# Shaping a minibinder for a C-type lectin domain

The target is a C-type lectin domain-containing protein from Colubroidea.

Target sequence: AHTANFVSVSKQPSTLSHTDRMLILTNASVACPDSWIGYLGKCFYVSKEERNWSLSLSICSSFNASLAVIDSQKELDFWVEILNPLHYWFGLSREVNQTWKWSNGTESKILFPVRGEGFCAYVNGKGASSTICSMEKYFLCSQPESCRTAG

Starting binder sequence: MKSEHKALAERLRELGFRKREGKEFILFQREDEPHDLFLLLRRPKGYSPAEVENAFRQFRRYDPSVTREEFLRLFSQ

Co-folded model of the target and the binder:
């Protein structure tokens, strides 16, 4: 069920001690699978193996995820810093013609530059770059956070 | 006091991790396995029980013998 998921309360004091009662307000608990990292409402898988872009996408799909969608410069900067010094594919690719497309089919605007003349995008220590899709790199998957079952 | 999570950081260093800090996070990355990560998002007002549990689960992947009680002690110092 999709209900009002907000609680607008701004009178909470700066120092409160309801720790006991707050213990059960787990983040809807099992927000992400065990080895996945939660960040800004998404769960991310950081691969331990290198694959080309297409196989990386297939592996992410097998997790019911996609190659990572990075929605902002802030989110890109976070992953740049986390993943350095290794290079990770993420969910942008393009055809010989032109515009970058997200692997999950979204046509969201891309809010950061992607350097290079390649057709598949990856994160390195300088931001988003592109190169030959057949190269093997680590890869980053993402999926929306879930507020469900066990983990 | 100088830094949070000092005991946790020392334990991670013993497991081969190096600490790196950013504006929003503290990251521990294993030197010879850089894809092995332990990540804490900074929480100025403290961590919720669920966030602590996520941290415990992350940590346990690298040290399966740790108990929740031991982790909580490491995390609180």
């Amino acid at each position: 069920a999709h209900t009002a998921n907000f609680v607008s309360v701004s009178k909470q004091p700066s120092t409160l001690s309801h720790t006991d009662r707050m213990l059960i307000l787990t983040n809807a608990s099992v927000a992400c699978p065990d080895s996945w990292i939660g960040y800004l409402g998404k769960c991310f898988y950081v691969s331990k193996e290198e694959r080309n872009w297409s196989l990386s996408l297939s592996i992410c799909s097998s997790f019911n995820a996609s190659l990572a969608v990075i929605d902002s410069q802030k989110e890109l900067d976070f992953w740049v810093e986390i993943l350095n010094p290794l290079h990770y594919w993420f969910g942008l690719s393009r055809e010989v013609n032109q515009t970058w497309k997200w692997s999950n089919g979204t046509e969201s605007k891309i809010l950061f530059p992607v350097r290079g003349e390649g057709f598949c995008a990856y994160v390195n220590g300088k931001g988003a770059s592109s190169t030959i899709c057949s190269m093997e790199k680590y890869f980053l998957c993402s999926q929306p956070e879930s507020c469900r079952t066990a983990g | 006091m100088k830094s949070e999570h000092k005991a946790l950081a020392e334990r991670l260093r013993e497991l081969g991790f190096r600490k790196r800090e950013g504006k929003e996070f503290i990251l521990f990355q294993r030197e010879d396995e850089p894809h092995d990560l332990f990540l804490l998002l900074r929480r100025p007002k403290g961590y919720s029980p669920a966030e602590v549990e996520n941290a415990f689960r992350q940590f346990r992947r690298y040290d399966p013998s740790v108990t929740r009680e031991e982790f909580l002690r490491l995390f609180s110092q």

All structures, and all judgments of stronger, weaker or unchanged binding, are computed rather than measured.

## The second helix and third strand

Does changing binder alanine 50 to lysine reduce predicted affinity for the target? No, it raises it. Ala50, in the second helix, has no stable contact, whereas the longer, positively charged lysine lies against target Ala31 and Glu145 and forms a salt bridge with the latter. Binder Glu53 and Asn54 also gain contacts there. This variant becomes the current lead.

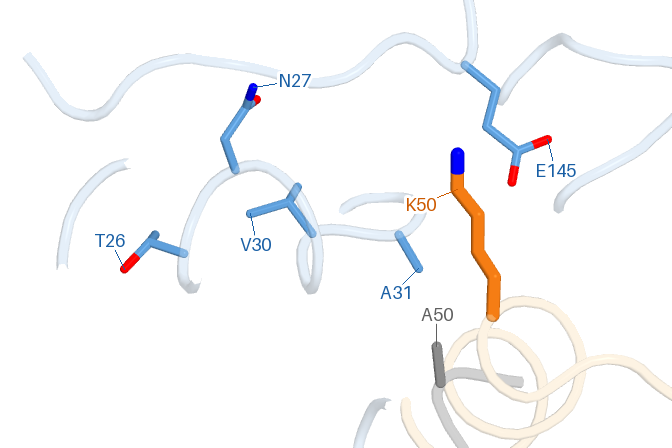
Alanine 50 (gray) to lysine (orange), with target residues including Ala31 and Glu145 in blue. Here and below, any dashes link polar atoms that lie close in one sampled model; the text goes by what most predictions agree on, which may be fewer bonds.

Which is predicted to bind more tightly, the current lead or its leucine 37 to tyrosine variant? The lead is. Leu37, on the third strand, rests against target Val46; tyrosine meets target Ile37 instead. The binder shifts, gaining a hydrogen bond but losing contacts with target Phe78, Ile82 and Leu86, which suggests the ring is too bulky.

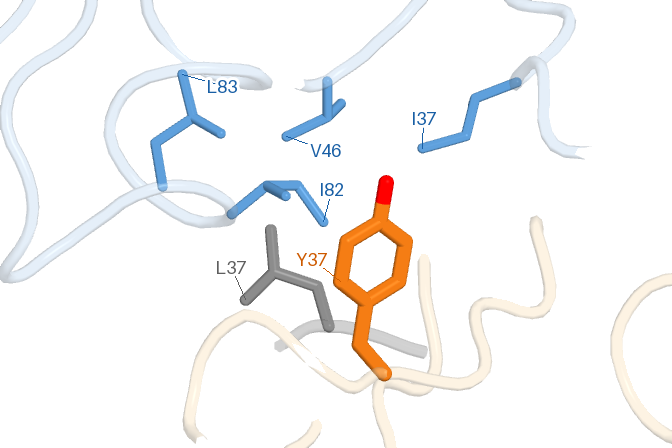
Leucine 37 to tyrosine, beside target Ile37, Val46, Ile82 and Leu83.

Suppose we change asparagine 54 to arginine: would we expect a poorer binder? Yes, a poorer one. From the second helix, Asn54 touches target Ala31 and Cys32 and hydrogen bonds to the Cys32 backbone and Glu145. Arginine trades all this for a salt bridge to Glu145, and the binder moves. The short amide seems to fit better.

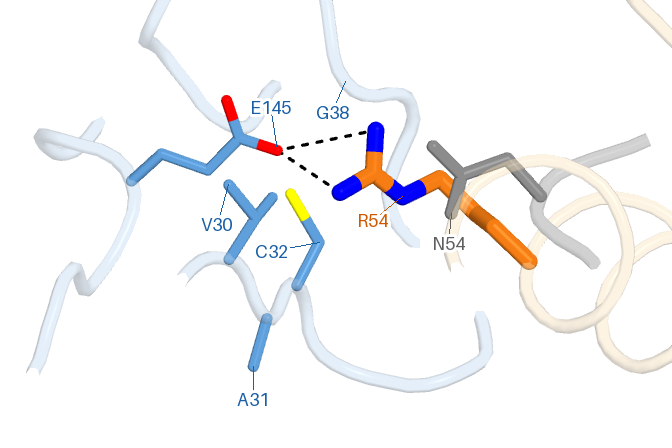
Asparagine 54 to arginine, near target Ala31, Cys32 and Glu145.

Does proline 49 to histidine lower the binder's computed affinity? No, it stays about the same. Neither residue makes a lasting target contact from this spot in the second helix, and the lead keeps proline.

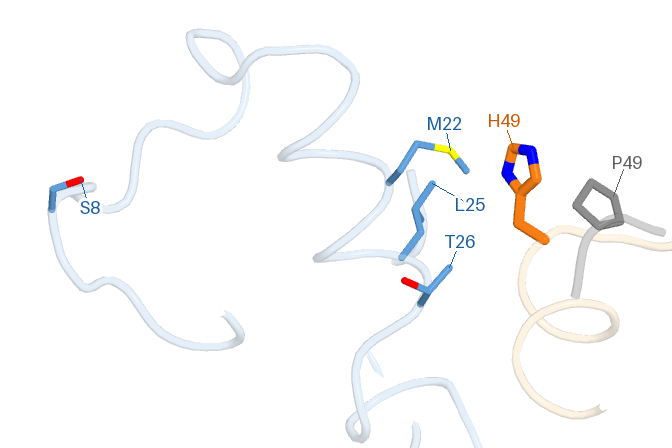
Proline 49 to histidine, with target Ser8, Met22, Leu25 and Thr26.

Compare the arginine 61 to glutamine variant with the current lead: which has the tighter modelled binding? The variant does. Arg61, in the second helix, hydrogen bonds to the backbone of target Ser35 and Val46, but puts a positive charge beside target Lys48. Neutral glutamine simply rests on Ser35. Relief of repulsion probably outweighs the lost contacts, and the substitution is carried forward.

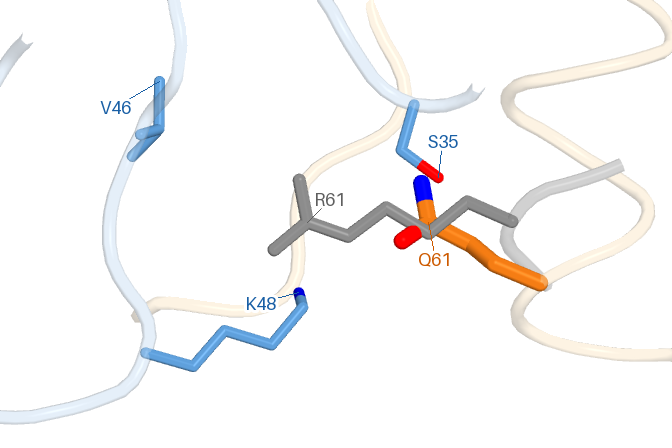
Arginine 61 to glutamine, beside target Ser35, Val46 and Lys48.

## The strands and the loop before the third strand

With phenylalanine 25 changed to methionine, would the design be predicted to bind more poorly? Yes, it would. Phe25, on the second strand, covers target Phe78, Glu81 and Ile82. Methionine misses Ile82, and binder Arg20 loses its hydrogen bond to that residue's backbone. A broad ring may suit this helical surface better than a flexible chain.

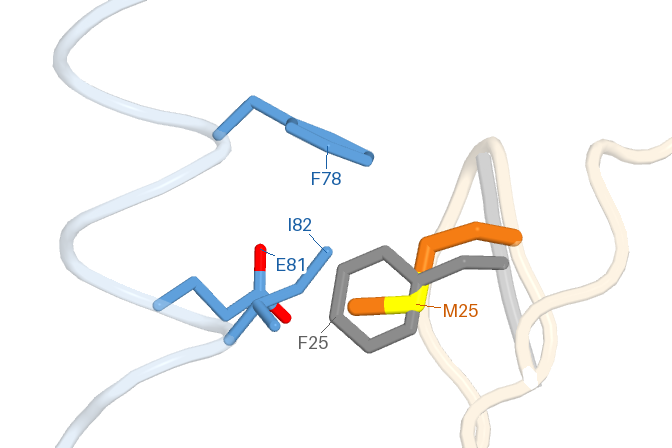
Phenylalanine 25 to methionine, with target Phe78, Glu81 and Ile82.

Does aspartate 36 to alanine reduce the binder's predicted affinity? Yes, it reduces it. Asp36, in the loop, forms a salt bridge with target Lys48, while alanine finds no steady partner. Binder Arg20 also loses its bond to the target Ile82 backbone, so the salt bridge need not be the cause.

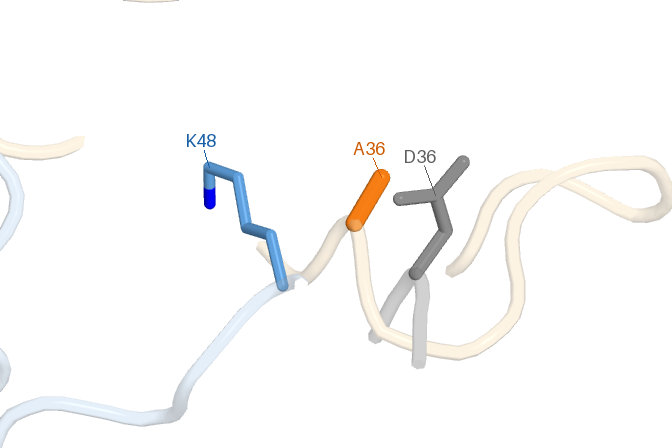
Aspartate 36 to alanine, near target Lys48.

Between the current lead and a histidine 35 to aspartate variant, which is expected to bind more tightly? The lead, by a wide margin. His35, in the same loop, sits against target Lys48 and Tyr138. Aspartate might seem a natural partner for lysine, but the variant cannot be reliably placed on the target. Losing the ring may matter, though there are no trustworthy new contacts to confirm it.

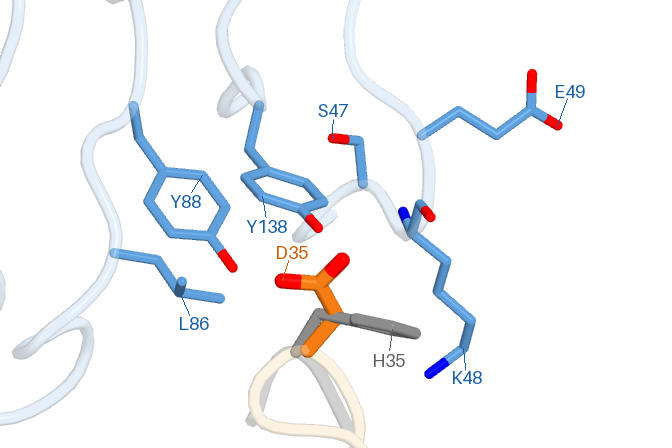
Histidine 35 to aspartate, overlaid on the earlier design's pose, near target Lys48, Glu49 and Tyr138.

Suppose the binder carried proline 34 to asparagine: would its modelled binding suffer? Yes, it would. Pro34 sets its nonpolar ring against target Leu86, which polar asparagine only grazes. A salt bridge between binder Glu24 and target Lys74 also disappears. Proline may supply both a hydrophobic contact and a useful loop shape.

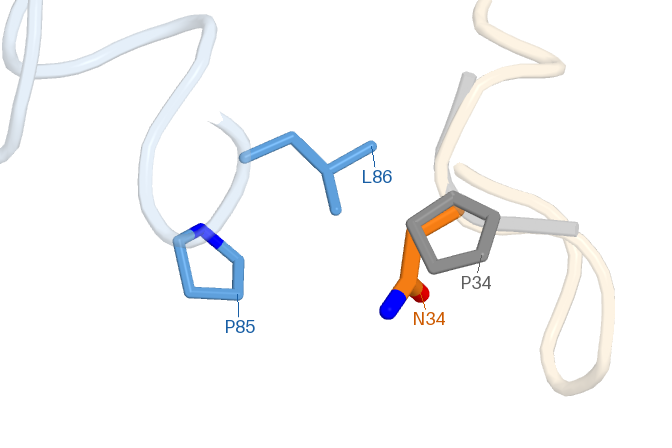
Proline 34 to asparagine, beside target Pro85 and Leu86.

Does arginine 20 to threonine weaken computed binding? Yes, it weakens it. Arg20 extends from the binder's first strand to hydrogen bond with the backbone of target Glu81 and Ile82. Threonine makes no persistent contact, presumably because it is too short to span the gap.

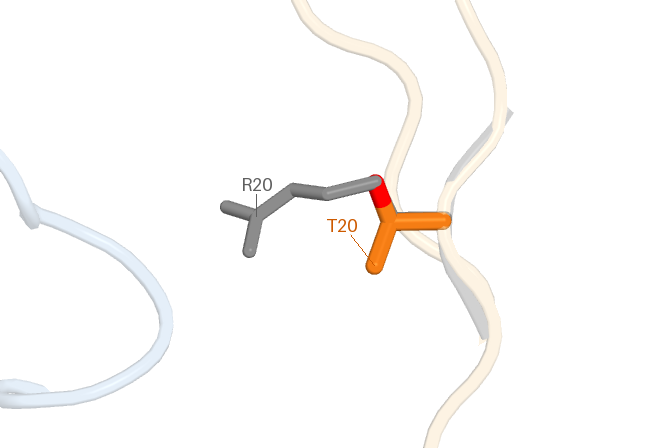
Arginine 20 to threonine, with the old binder overlaid on the new pose and no target residue near enough to draw.

## Across the helix, strands and loop

Which binds more tightly in the predictions, the proline 49 to threonine variant or the current lead? Neither; they look equivalent. Like proline and histidine at this helix position, threonine does not engage the target. Binder Asn54 regains a contact with target Ala31 to no evident benefit, and proline stays.

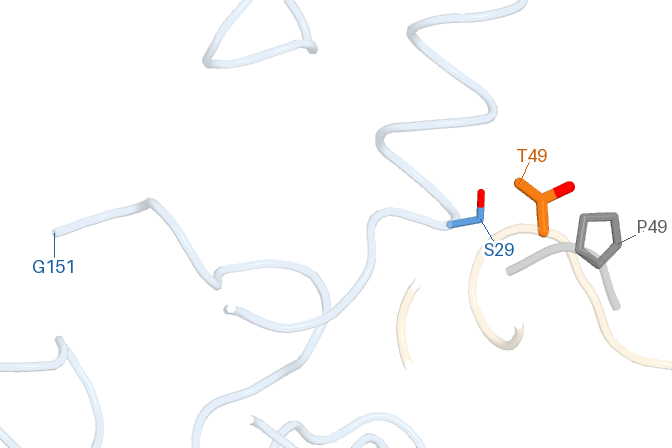
Proline 49 to threonine, with target Ser29 and Gly151.

If we change leucine 39 to valine, should we expect a poorer binder? No, a better one. Leu39, on the third strand, contacts target Ile37 and Phe78. Valine keeps both and adds target Ile82, although binder Arg20 loses its bond to that residue's backbone. Compact and well suited to strands, valine may settle more neatly into this hydrophobic patch. The variant becomes the current lead.

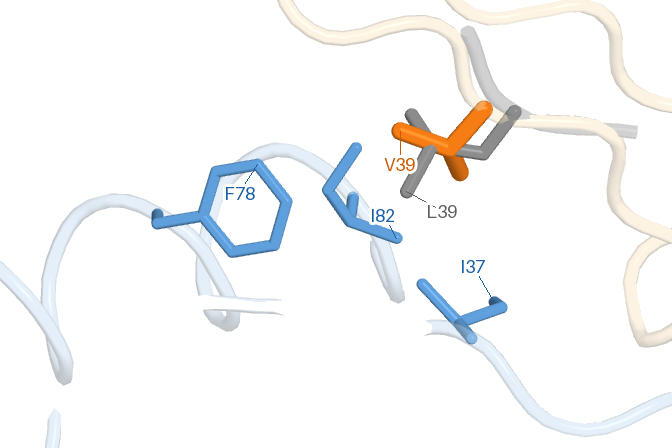
Leucine 39 to valine, among target Ile37, Phe78 and Ile82.

Does taking that valine 39 to tyrosine reduce predicted affinity? Yes, sharply. Tyrosine touches the same target residues and adds a hydrogen bond to the backbone of target Gly38, but binder Leu41 loses contact with target Phe78. The large ring probably crowds the patch, in keeping with the preference for valine over leucine.

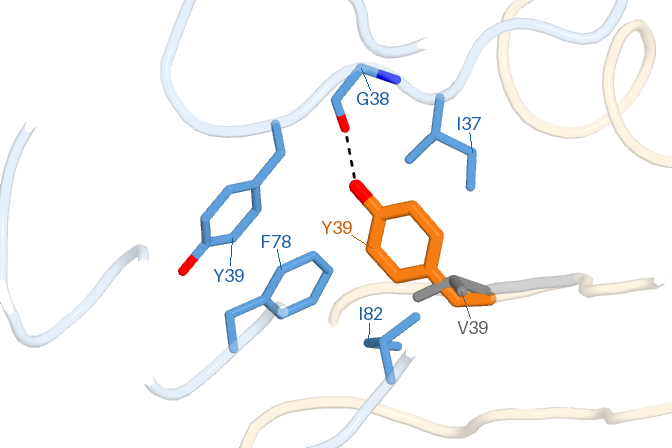
Valine 39 to tyrosine, with the old binder overlaid on the new pose, near target Ile37, Gly38, Phe78 and Ile82.

Set the proline 34 to tryptophan variant beside the current lead: which is computed to bind more tightly? The lead is. Tryptophan keeps the loop's contact with target Leu86 and adds Pro85, but binder Gln29 loses a hydrogen bond to the backbone of target Asn84. With asparagine also unfavorable here, proline's constraint on the loop may matter more than added surface.

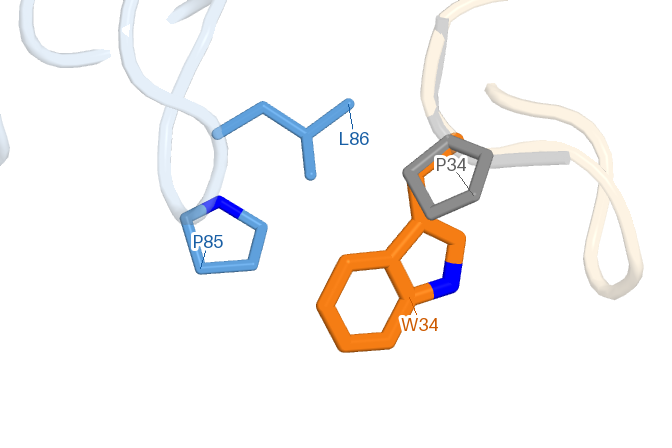
Proline 34 to tryptophan, beside target Pro85 and Leu86.

Suppose leucine 27 to aspartate were present: would the predicted binding be poorer? Yes, far poorer. Both side chains meet target Ile82 from the second strand, but aspartate presses a charge against a nonpolar surface, which is likely costly. The binder shifts, its Arg20 changes backbone partners, and its Leu41 parts from target Phe78.

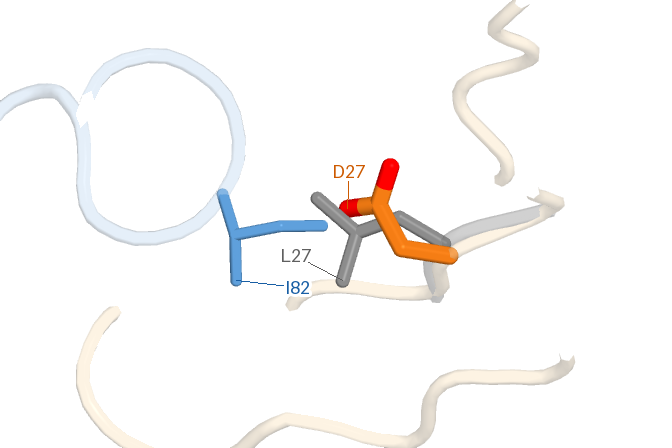
Leucine 27 to aspartate, with the old binder overlaid on the new pose, beside target Ile82.

Does leucine 41 to phenylalanine lower the binder's modelled affinity? No, it leaves it about as it is. Either residue lies against target Tyr39 and Phe78, so this third-strand position appears to have room for a larger hydrophobic group. The lead retains leucine.

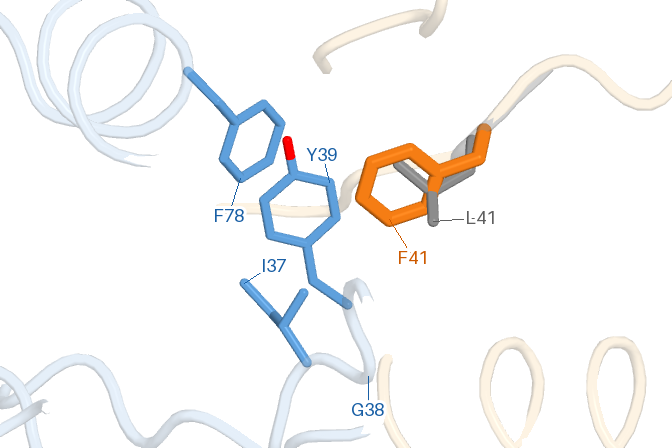
Leucine 41 to phenylalanine, near target Tyr39 and Phe78.

Which is predicted to hold the target more tightly, the aspartate 36 to valine variant or the current lead? Neither; they come out alike, and aspartate stays. Valine gives up the salt bridge to target Lys48, and binder Arg57 loses its own to target Asp34. However, loop neighbors Pro34 and His35 gain contacts with target Pro85 and Leu86, respectively. These may compensate, as they do not appear with alanine, though that variant comes from an earlier lead.

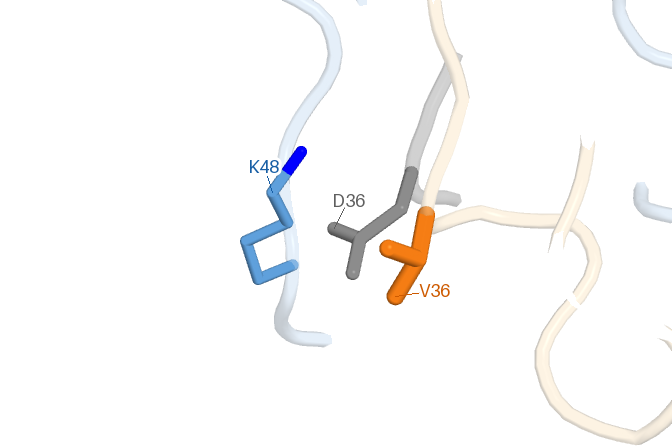
Aspartate 36 to valine, near target Lys48.

Would arginine 60 to glutamine be expected to make this a poorer binder? No, about as good as before. The salt bridge from this second-helix position to target Asp34 is lost, and glutamine has no regular contact. The binder repositions, bringing its Gln58 to target Ser35 and its Tyr62 into a hydrogen bond with target Lys48, perhaps offsetting the loss. The substitution is not kept.

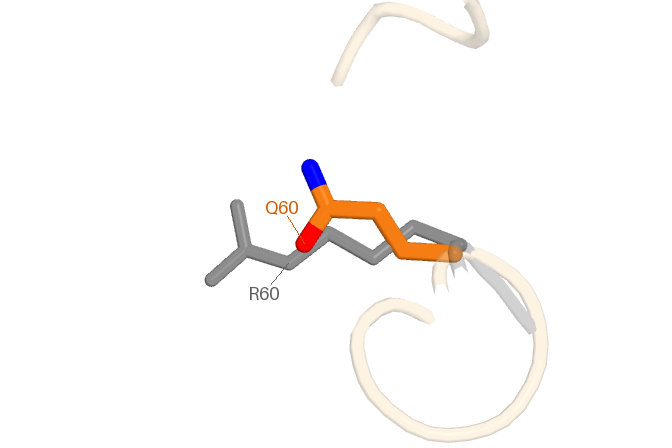
Arginine 60 to glutamine, with the old binder overlaid on the new pose and no target residue near enough to draw.

## The whole interface

The best design combines alanine 50 to lysine, arginine 61 to glutamine and leucine 39 to valine, and is predicted to bind far better than the starting design.

Its sequence: MKSEHKALAERLRELGFRKREGKEFILFQREDEPHDLFVLLRRPKGYSPKEVENAFRQFRQYDPSVTREEFLRLFSQ

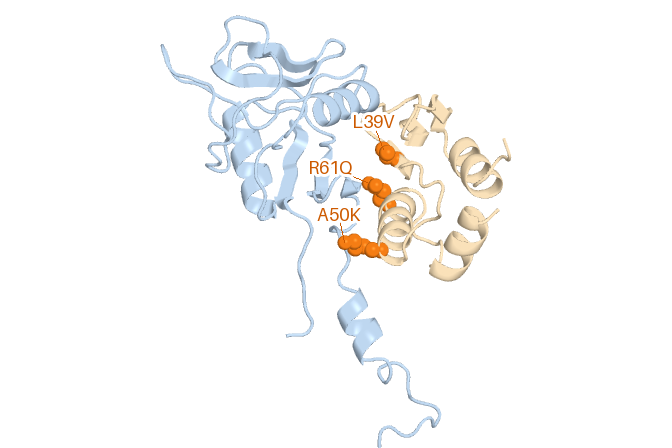
The final complex, with the target pale blue, the binder pale orange and the substituted side chains as orange spheres.

The predictions favor a well-fitted hydrophobic face against target Ile37, Val46, Phe78 and Ile82. On the binder, that means an aromatic ring at 25, leucines at 27 and 37, compact valine at 39, and leucine or phenylalanine at 41. In the loop they favor Pro34 against target Leu86, and His35 against target Lys48 and Tyr138.

Among the binder's polar positions, they favor long Arg20 reaching the target backbone, a short amide at 54, a positive charge at 50 for target Glu145, and neutral glutamine at 61. Position 49 is tolerant, and the salt bridges from 36 and 60 can be spared in some variants.

They disfavor tyrosine at binder positions 37 and 39, aspartate at 27 and 35, alanine at 36, and a positive charge at 61 beside target Lys48.